Interviewer: The starting design is an antibody Fv against a polyketide cyclase from a Chloroflexota bacterium.

Target sequence: MGEHYEFTDVWTIPAGIDFAWRMVDDVASWPNWWPDYRFAEVVSDIKHGPGTRWHVKVKSDLPYTLDFNFTVLAHEPPGYVRTRVEGFFDGEIDWRLERLSSNQTRMTLHEQTETRWALINVTARLGGRWLLIRNHKSAMRRGEMGMKAALARGYMPPDLDGVPVG

Starting design: VH: EVQLVESGGGLVQPGGSLRLSCATSGFTFSKYWMSWVRQAPGKGLVWIGEVDQDGTLKNYTPSLKDQFTISRDNAKNTLYLQMNSLRAEDTAVYYCTRGPETFGLFLGQWFEYWGQGTLVTVSS VL: DIQMTQSPSSLSASVGDRVTITCRASQDIDFFLNWYQQKPGKAPKLLIYYASILESGVPSRFSGSGSGTDFTFTISSLQPEDIATYYCQQGWSEPVTFGQGTKLEIK

Here is the predicted structure of the unmutated complex.
């Protein structure tokens, strides 16, 4: 039986909202700044907006690589995206971006997911859900730090033509 | 019956190249990570690297990554190891091993099935 | 990289003896420690995964225990067919690493 998880993570990014949005919306570039994302691509014909599909592979602290498919359910640039996630976890993840100033953005990641029974059986027998919670926290910390480091080095995702800068 | 059969070993001169193959059967090859492990005569086991189910992710022992390339052909159920710039210290039995399934019952990396190995001798 | 250190490097024991081999990881690997048996001229064979779980078909005289950094492999009553080299292997992170091996002989 799947175990339910709900996480809320808040990142404060020293960049304007349009730039922060570009970092989030360009999933194919996530491996360039988010080390836990080992592979990411857009697999749908649509490249942005509802119906867009992502295929990603994630490795965090726990010794397994997760394979996920995401489907974009809602897409409201520059402040909101909500996705359905399927794979080792099933559920929904949404991102809300709030402009705090011309050079500061708050990003709230909210996740409601259920684990596959195989992962629960292993974790329940050997250590419980604390491993999954720690793994999530570490992945989110690395994401925030990775985005900040990318901004500090002047990183720009490819093909971001026409997006206003702050 | 799960089978892993390595081939392509033999004598090669220092600086030479060799490609090993591992033919697999008895399981759905595309569901599994695959690995190469080697063992020098009289020595212990050294993991060379791995490739995931569709070949997009590859990991290597850092000291070997410039020298070895792992690939797979899921249409042929075959794992490959390309070895370049070979040295005498690369003399070993090379084993093909089956790693984990993405949606398997178990986390972590272990090697339930091993081939018989193929000997590579690097000598002038 | 996670270093795996086995002790002892070799040992001799009599049929019926209890045999214990230890494995230490250079960092916490939780329960992600596996044990292999390799008989001369053969490929390794998985005996134990997740530190303590016996692979299907492995005799009950074999057991494993431990977590974190210190692990123990035990043969409760040594049999003649247990002559082999035994390896531990961490499954926590790449690069995957093995212990140096413990060669077991019968007196």
């Amino acid at each position: 039986m799947g175990e339910h998880y709900e996480f809320t993570d808040v990142w404060t990014i020293p960049a304007g909202i349009d730039f922060a949005w570009r970092m989030v919306d360009d999933v194919a570039s996530w491996p360039n700044w988010w080390p836990d994302y080992r592979f990411a691509e857009v697999v749908s014909d649509i490249k942005h907006g509802p119906g867009t599909r992502w295929h990603v592979k994630v490795k965090s602290d726990l010794p397994y690589t997760l394979d996920f498919n995401f489907t974009v359910l809602a897409h409201e640039p520059p402040g909101y995206v909500r996705t359905r996630v399927e794979g080792f976890f099933d559920g929904e993840i949404d991102w809300r971006l709030e402009r705090l100033s011309s050079n500061q953005t708050r990003m709230t990641l909210h996740e409601q997911t259920e684990t596959r029974w195989a992962l629960i059986n292993v974790t329940a027998r050997l250590g419980g859900r604390w491993l999954l919670i720690r793994n999530h926290k570490s992945a989110m910390r690395r994401g925030e730090m990775g985005m900040k480091a990318a901004l500090a080095r002047g990183y720009m995702p490819p093909d971001l033509d026409g997006v206003p800068v702050g | 019956e799960v089978q892993l059969v390595e081939s392509g070993g033999g004598l090669v001169q220092p600086g030479g190249s060799l490609r090993l193959s591992c033919a697999t059967s008895g399981f759905t090859f595309s569901k599994y990570w695959m690995s190469w492990v080697r063992q020098a005569p009289g020595k212990g086991l050294v993991w060379i690297g791995e490739v995931d189910q569709d070949g997009t992710l590859k990991n290597y022992t850092p000291s070997l990554k410039d020298q070895f390339t792992i690939s797979r052909d899921n249409a042929k159920n075959t794992l490959y190891l390309q070895m370049n710039s070979l040295r005498a210290e690369d003399t070993a039995v090379y084993y093909c091993t089956r790693g984990p399934e993405t949606f398997g019952l178990f986390l972590g990396q272990w090697f339930e099935y091993w081939g018989q190995g193929t000997l590579v001798t690097v000598s002038s | 990289d996670i270093q795996m250190t086995q002790s002892p490097s070799s040992l001799s024991a009599s049929v019926g003896d209890r045999v214990t081999i230890t494995c230490r990881a250079s960092q916490d690997i939780d329960f992600f420690l596996n044990w292999y048996q390799q008989k001369p001229g053969k490929a390794p064979k998985l005996l134990i995964y997740y530190a303590s779980i016996l692979e299907s078909g492995v005799p009950s005289r074999f057991s494993g225990s431990g977590s974190g950094t210190d692990f123990t492999f035990t043969i409760s009553s040594l049999q003649p067919e247990d002559i082999a080299t035994y390896y531990c292997q961490q499954g926590w992170s790449e690069p995957v690493t093995f212990g140096q091996g413990t060669k077991l002989e019968i007196k």

How does it sit?

Designer: All structures and binding outcomes here are computed, not measured. Numbering runs sequentially along each chain, and antibody residues are labelled heavy or light.

Heavy Asp52 and Asp54 form salt bridges with target Lys57, and light Glu94 forms one with target Arg38. Light Phe32 and Trp92 rest against target Pro63, while the heavy CDR3 loop reaches target Tyr64, Phe88, Leu119 and Val122.

Interviewer: The first trial is light p.Asp30Leu, at a CDR1 position with no stable target contact. What happens?

Designer: It is predicted to boost binding greatly and becomes the current lead. The leucine makes no lasting contact either. Elsewhere, heavy Leu105 gains target Ala118, and heavy Thr102 leaves target Phe88. Shedding a charge near a hydrophobic helix may help, but the contacts don't explain so large a gain.

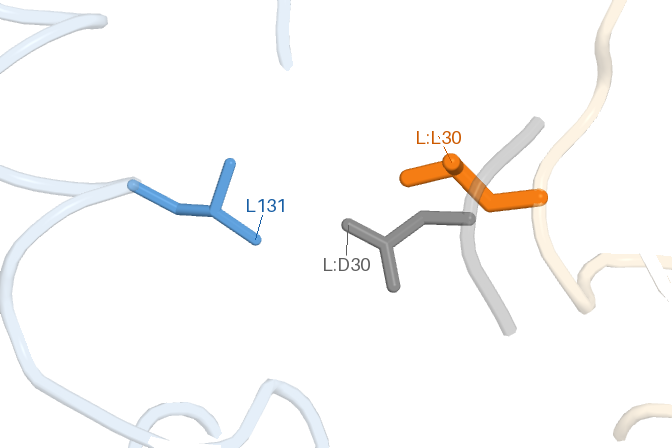
Light p.Asp30Leu is shown with target Leu131, the old side chain in gray, the new in orange and the target in blue. The close-ups each come from a single predicted structure, whose polar contacts are dashed; only those that persist from model to model count as bonds in the text.

Interviewer: Light Trp92 lies against target Leu62 and Pro63 in the current lead. What about light p.Trp92Glu?

Designer: That replacement is predicted to diminish binding sharply. No reliable pose emerges, but this nonpolar patch probably suits a ring better than a carboxylate, which is costly to pull out of water.

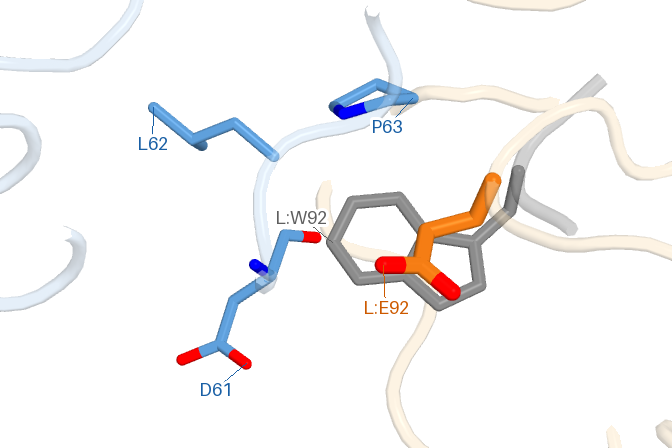
Light p.Trp92Glu is shown with target Asp61, Leu62 and Pro63.

Interviewer: Next come heavy p.Trp33Tyr, heavy p.Asp54Gly and light p.Phe32Leu together. The old residues meet target Thr65, Lys57 and Pro63, respectively.

Designer: Predicted binding diminishes greatly, and the antibody cannot be placed with confidence. Removing a salt bridge while shrinking two aromatic residues could be responsible, though no single replacement can be blamed.

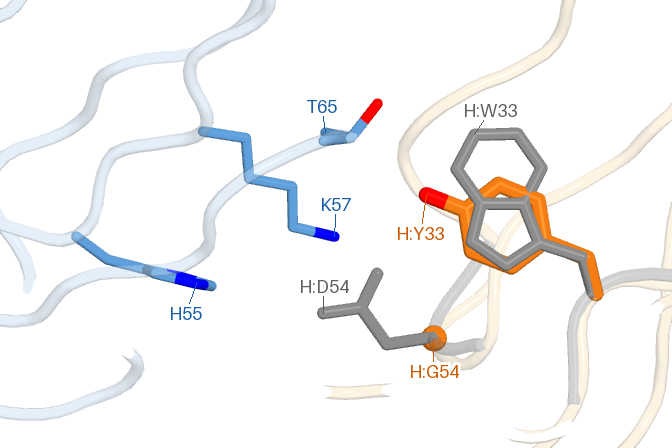
Heavy p.Trp33Tyr and p.Asp54Gly are laid onto the earlier design's pose, with target His55, Lys57 and Thr65.

Interviewer: Another trial combines heavy p.Gly99Ser, heavy p.Phe106Arg and light p.Trp92Phe. Of the old residues, only the tryptophan has consistent partners, target Leu62 and Pro63.

Designer: The set is predicted to boost binding, so all three enter the current lead. Heavy Ser99 has no regular partner, heavy Arg106 grazes target Pro63, Tyr64 and Thr65, and light Phe92 retains target Pro63. Heavy Phe103 also gains target Asn121, and heavy Leu107 gains target Arg125. A smaller ring apparently suffices at light 92, but the credit cannot be divided.

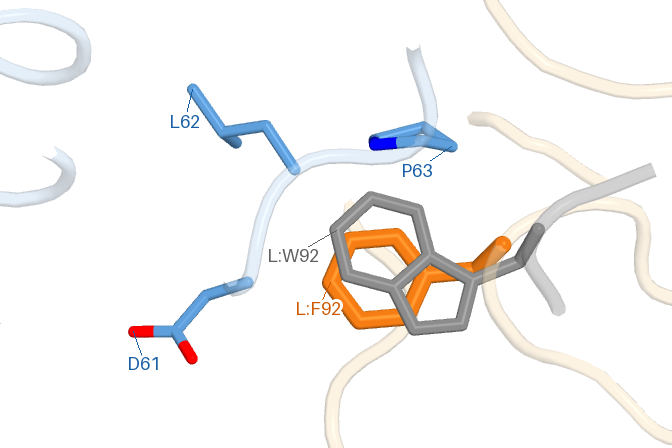
Light p.Trp92Phe appears beside target Asp61, Leu62 and Pro63.

Interviewer: What if heavy p.Arg106Glu reverses the charge of that arginine skimming target Pro63 through Thr65?

Designer: Binding is expected to diminish. The glutamate only brushes target Arg125. Heavy Phe103 trades target Trp117 and Asn121 for Phe88, while heavy Leu105 trades target Tyr64 for Asn121. The loop seems to settle less favorably, despite a positive neighbor for the acid.

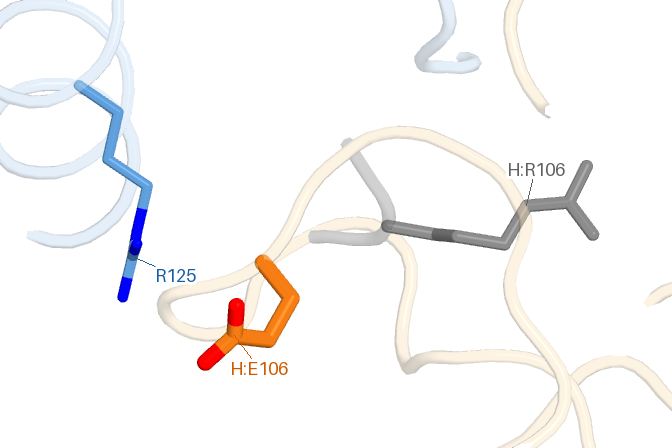
Heavy p.Arg106Glu is shown with target Arg125, the old binder laid onto the new pose.

Interviewer: Heavy Leu57, in CDR2, nestles against target Arg38 and Lys57. How does heavy p.Leu57Tyr fare?

Designer: It is predicted to diminish binding severely, leaving no trustworthy pose. Leucine may fit against the hydrocarbon stems of those charged side chains where a bulkier, rigid ring cannot.

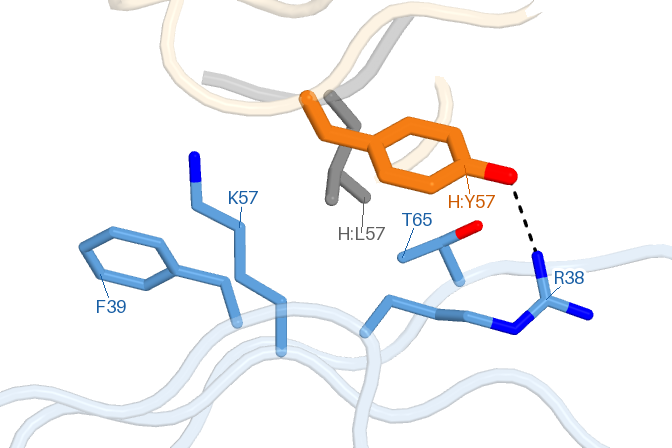
Heavy p.Leu57Tyr is drawn with target Arg38, Phe39, Lys57 and Thr65.

Interviewer: And heavy p.Gly104Thr, where the CDR3 glycine just reaches target Phe88?

Designer: The prediction is diminished binding. Threonine meets target Asp67, but heavy Phe103 loses target Trp117 and Asn121, and heavy Leu107 loses target Tyr64. A branched residue may restrict the backbone, buying one contact at its neighbors' expense.

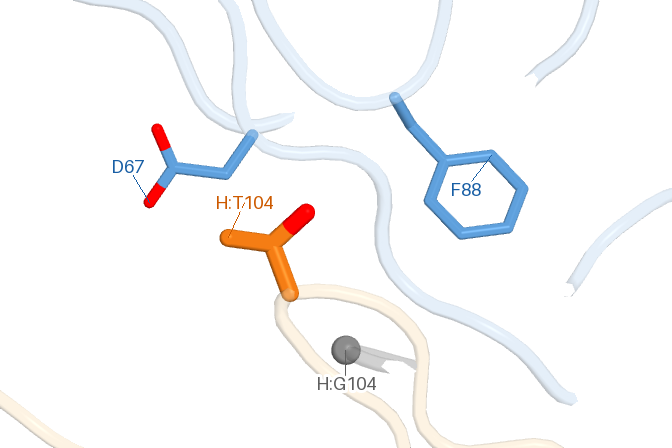
Heavy p.Gly104Thr is shown with target Asp67 and Phe88, the old binder laid onto the new pose.

Interviewer: Consider heavy p.Thr102Pro, heavy p.Gly108Ile and light p.Tyr50Trp together. The threonine grazes target Asn121, the glycine shares a backbone hydrogen bond with target Pro63, and the tyrosine leans on target Arg125.

Designer: Together they are predicted to diminish binding greatly. Light Trp50 keeps target Arg125, but heavy Pro102 has no persistent contact, and heavy Ile108 merely brushes target Pro63, without the hydrogen bond. Heavy Phe103 loses target Trp117, and heavy Leu107 loses target Arg125. The missing bond is a plausible cause, though this trial doesn't isolate it.

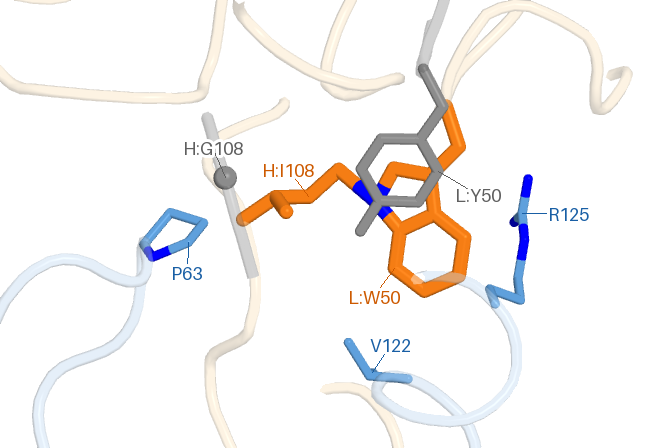
Light p.Tyr50Trp and heavy p.Gly108Ile appear with target Pro63, Val122 and Arg125.

Interviewer: In the current lead, light Glu94 in CDR3 forms salt bridges with target Arg38 and Lys59. What does light p.Glu94Pro do?

Designer: Modelled binding diminishes steeply, with no dependable pose. Proline cannot pair with those charges and also constrains the backbone, so either effect could matter.

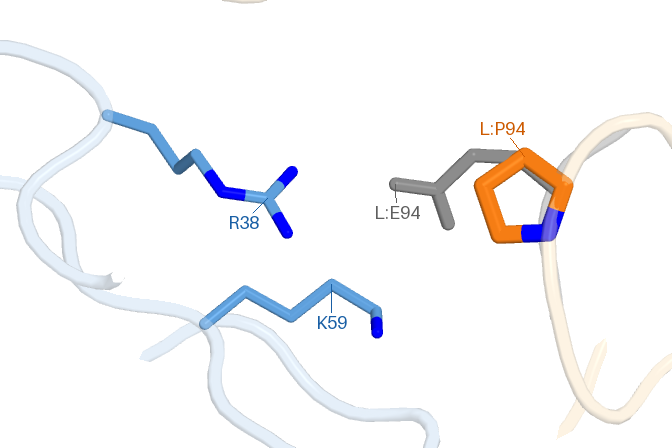
Light p.Glu94Pro is laid onto the earlier design's pose, with target Arg38 and Lys59.

Interviewer: Heavy Lys58, in CDR2, has no settled target partner. What comes of heavy p.Lys58Ile?

Designer: Predicted binding is essentially unchanged, and the current lead keeps lysine. Isoleucine finds no partner either, which may explain the indifference, although heavy Asp54 now sits near the like charge of target Asp67.

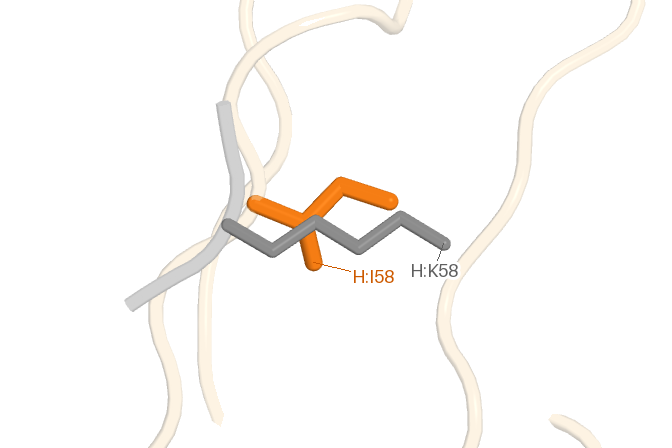
Heavy p.Lys58Ile is shown with no target residue close enough to draw.

Interviewer: How about heavy p.Leu105Asp? That leucine presses against target Tyr64 and Phe88.

Designer: This is predicted to diminish binding. Aspartate holds neither ring, while heavy Phe103 loses target Asn121 and heavy Leu107 loses target Arg125. The aromatic patch probably needs a nonpolar partner.

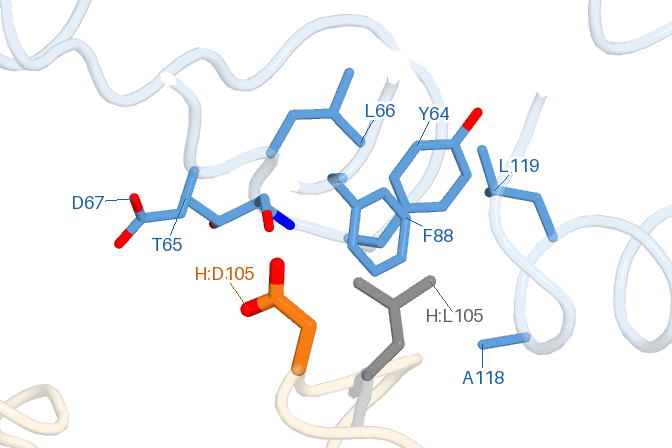
Heavy p.Leu105Asp is drawn with target residues including Tyr64, Phe88 and Ala118.

Interviewer: Take heavy p.Phe103Leu, heavy p.Leu105Ile and light p.Tyr50Ala. The phenylalanine touches target Trp117 and Asn121, the leucine target Tyr64 and Phe88, and the tyrosine target Arg125.

Designer: The combination diminishes computed binding. Heavy Leu103 shifts to target Ala118, heavy Ile105 keeps only target Phe88, and light Ala50 falls out of contact. Size and shape seem to matter alongside hydrophobicity, but the individual effects are unresolved.

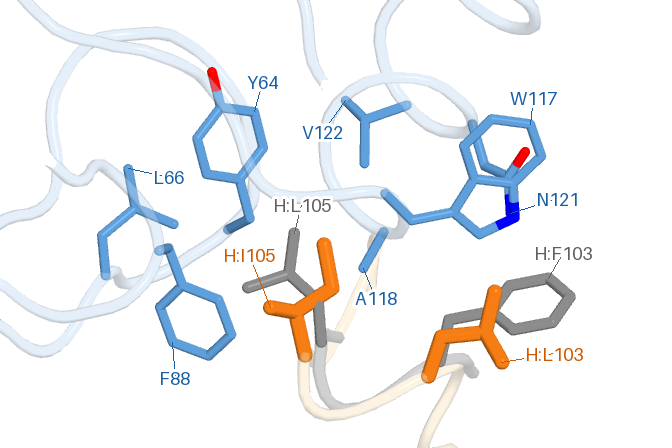
Heavy p.Leu105Ile and p.Phe103Leu appear with target residues including Tyr64, Phe88, Trp117, Ala118 and Asn121.

Interviewer: Heavy p.Gln109Asn shortens a CDR3 side chain that has no stable hold on the target. What follows?

Designer: It is predicted to boost binding and joins the current lead. Asparagine makes no lasting contact either, and heavy Phe103 loses target Asn121, so the contacts don't explain the gain. An effect on loop shape beside heavy Gly108 is conceivable.

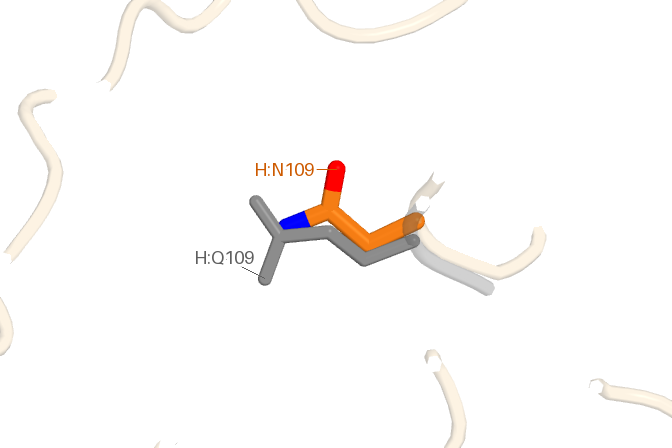
Heavy p.Gln109Asn is shown with no target residue near enough to draw.

Interviewer: Heavy Leu107 sits among target Tyr64, Val122 and Arg125. What about heavy p.Leu107Asp?

Designer: Expected binding diminishes. Aspartate stays against target Tyr64 and hydrogen-bonds to it, but gives up target Val122 and Arg125. Light Phe32 and Tyr50 also gain target Tyr64, and light Glu94 bridges to target Lys59, while heavy Phe103 loses target Ala118 and light Phe92 loses target Pro63. The new contacts apparently cannot repay the lost packing.

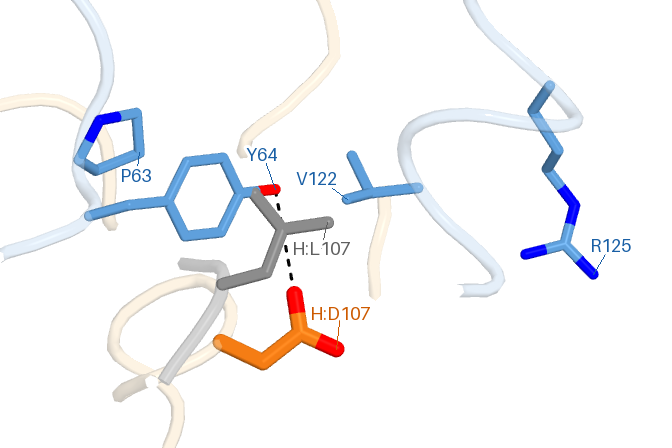
Heavy p.Leu107Asp is shown with target Pro63, Tyr64, Val122 and Arg125.

Interviewer: Which design is best overall?

Designer: The one carrying light p.Asp30Leu and p.Trp92Phe with heavy p.Gly99Ser, p.Phe106Arg and p.Gln109Asn. Together these are predicted to boost binding greatly over the start, with a confidently modelled interface.

Final design: VH: EVQLVESGGGLVQPGGSLRLSCATSGFTFSKYWMSWVRQAPGKGLVWIGEVDQDGTLKNYTPSLKDQFTISRDNAKNTLYLQMNSLRAEDTAVYYCTRSPETFGLRLGNWFEYWGQGTLVTVSS VL: DIQMTQSPSSLSASVGDRVTITCRASQDILFFLNWYQQKPGKAPKLLIYYASILESGVPSRFSGSGSGTDFTFTISSLQPEDIATYYCQQGFSEPVTFGQGTKLEIK

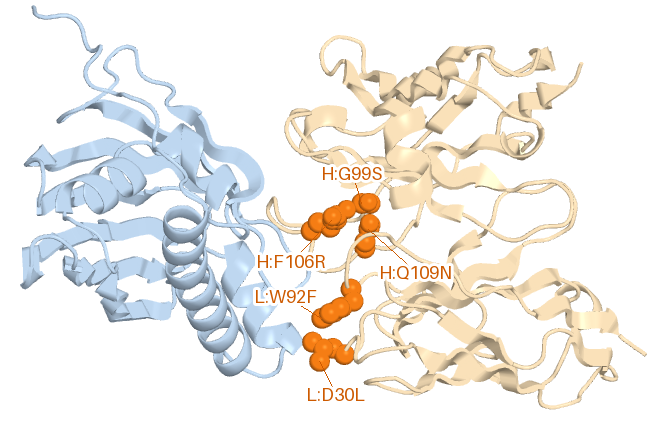
The whole final complex shows the target in pale blue, the binder in pale orange and side chains that differ from the start as orange spheres.

Interviewer: So what does this target want from a binder?

Designer: The predictions favor acids at heavy 52 and 54 and light 94, facing target Lys57 and Arg38, with a compact leucine at heavy 57. Around target Pro63 and Thr65, they favor aromatics at light 32, light 92 and heavy 33, plus the backbone hydrogen bond from heavy Gly108. Target Tyr64, Phe88 and the nearby helix suit leucines at heavy 105 and 107, flanked by rings at heavy 103 and light 50. Several of these preferences rest only on contacts or combined replacements.

Outside the direct contacts, the predictions favor leucine at light 30 and asparagine at heavy 109. They argue against acids at light 92 or heavy 105 through 107, tyrosine at heavy 57, threonine in place of heavy Gly104, and proline at light 94.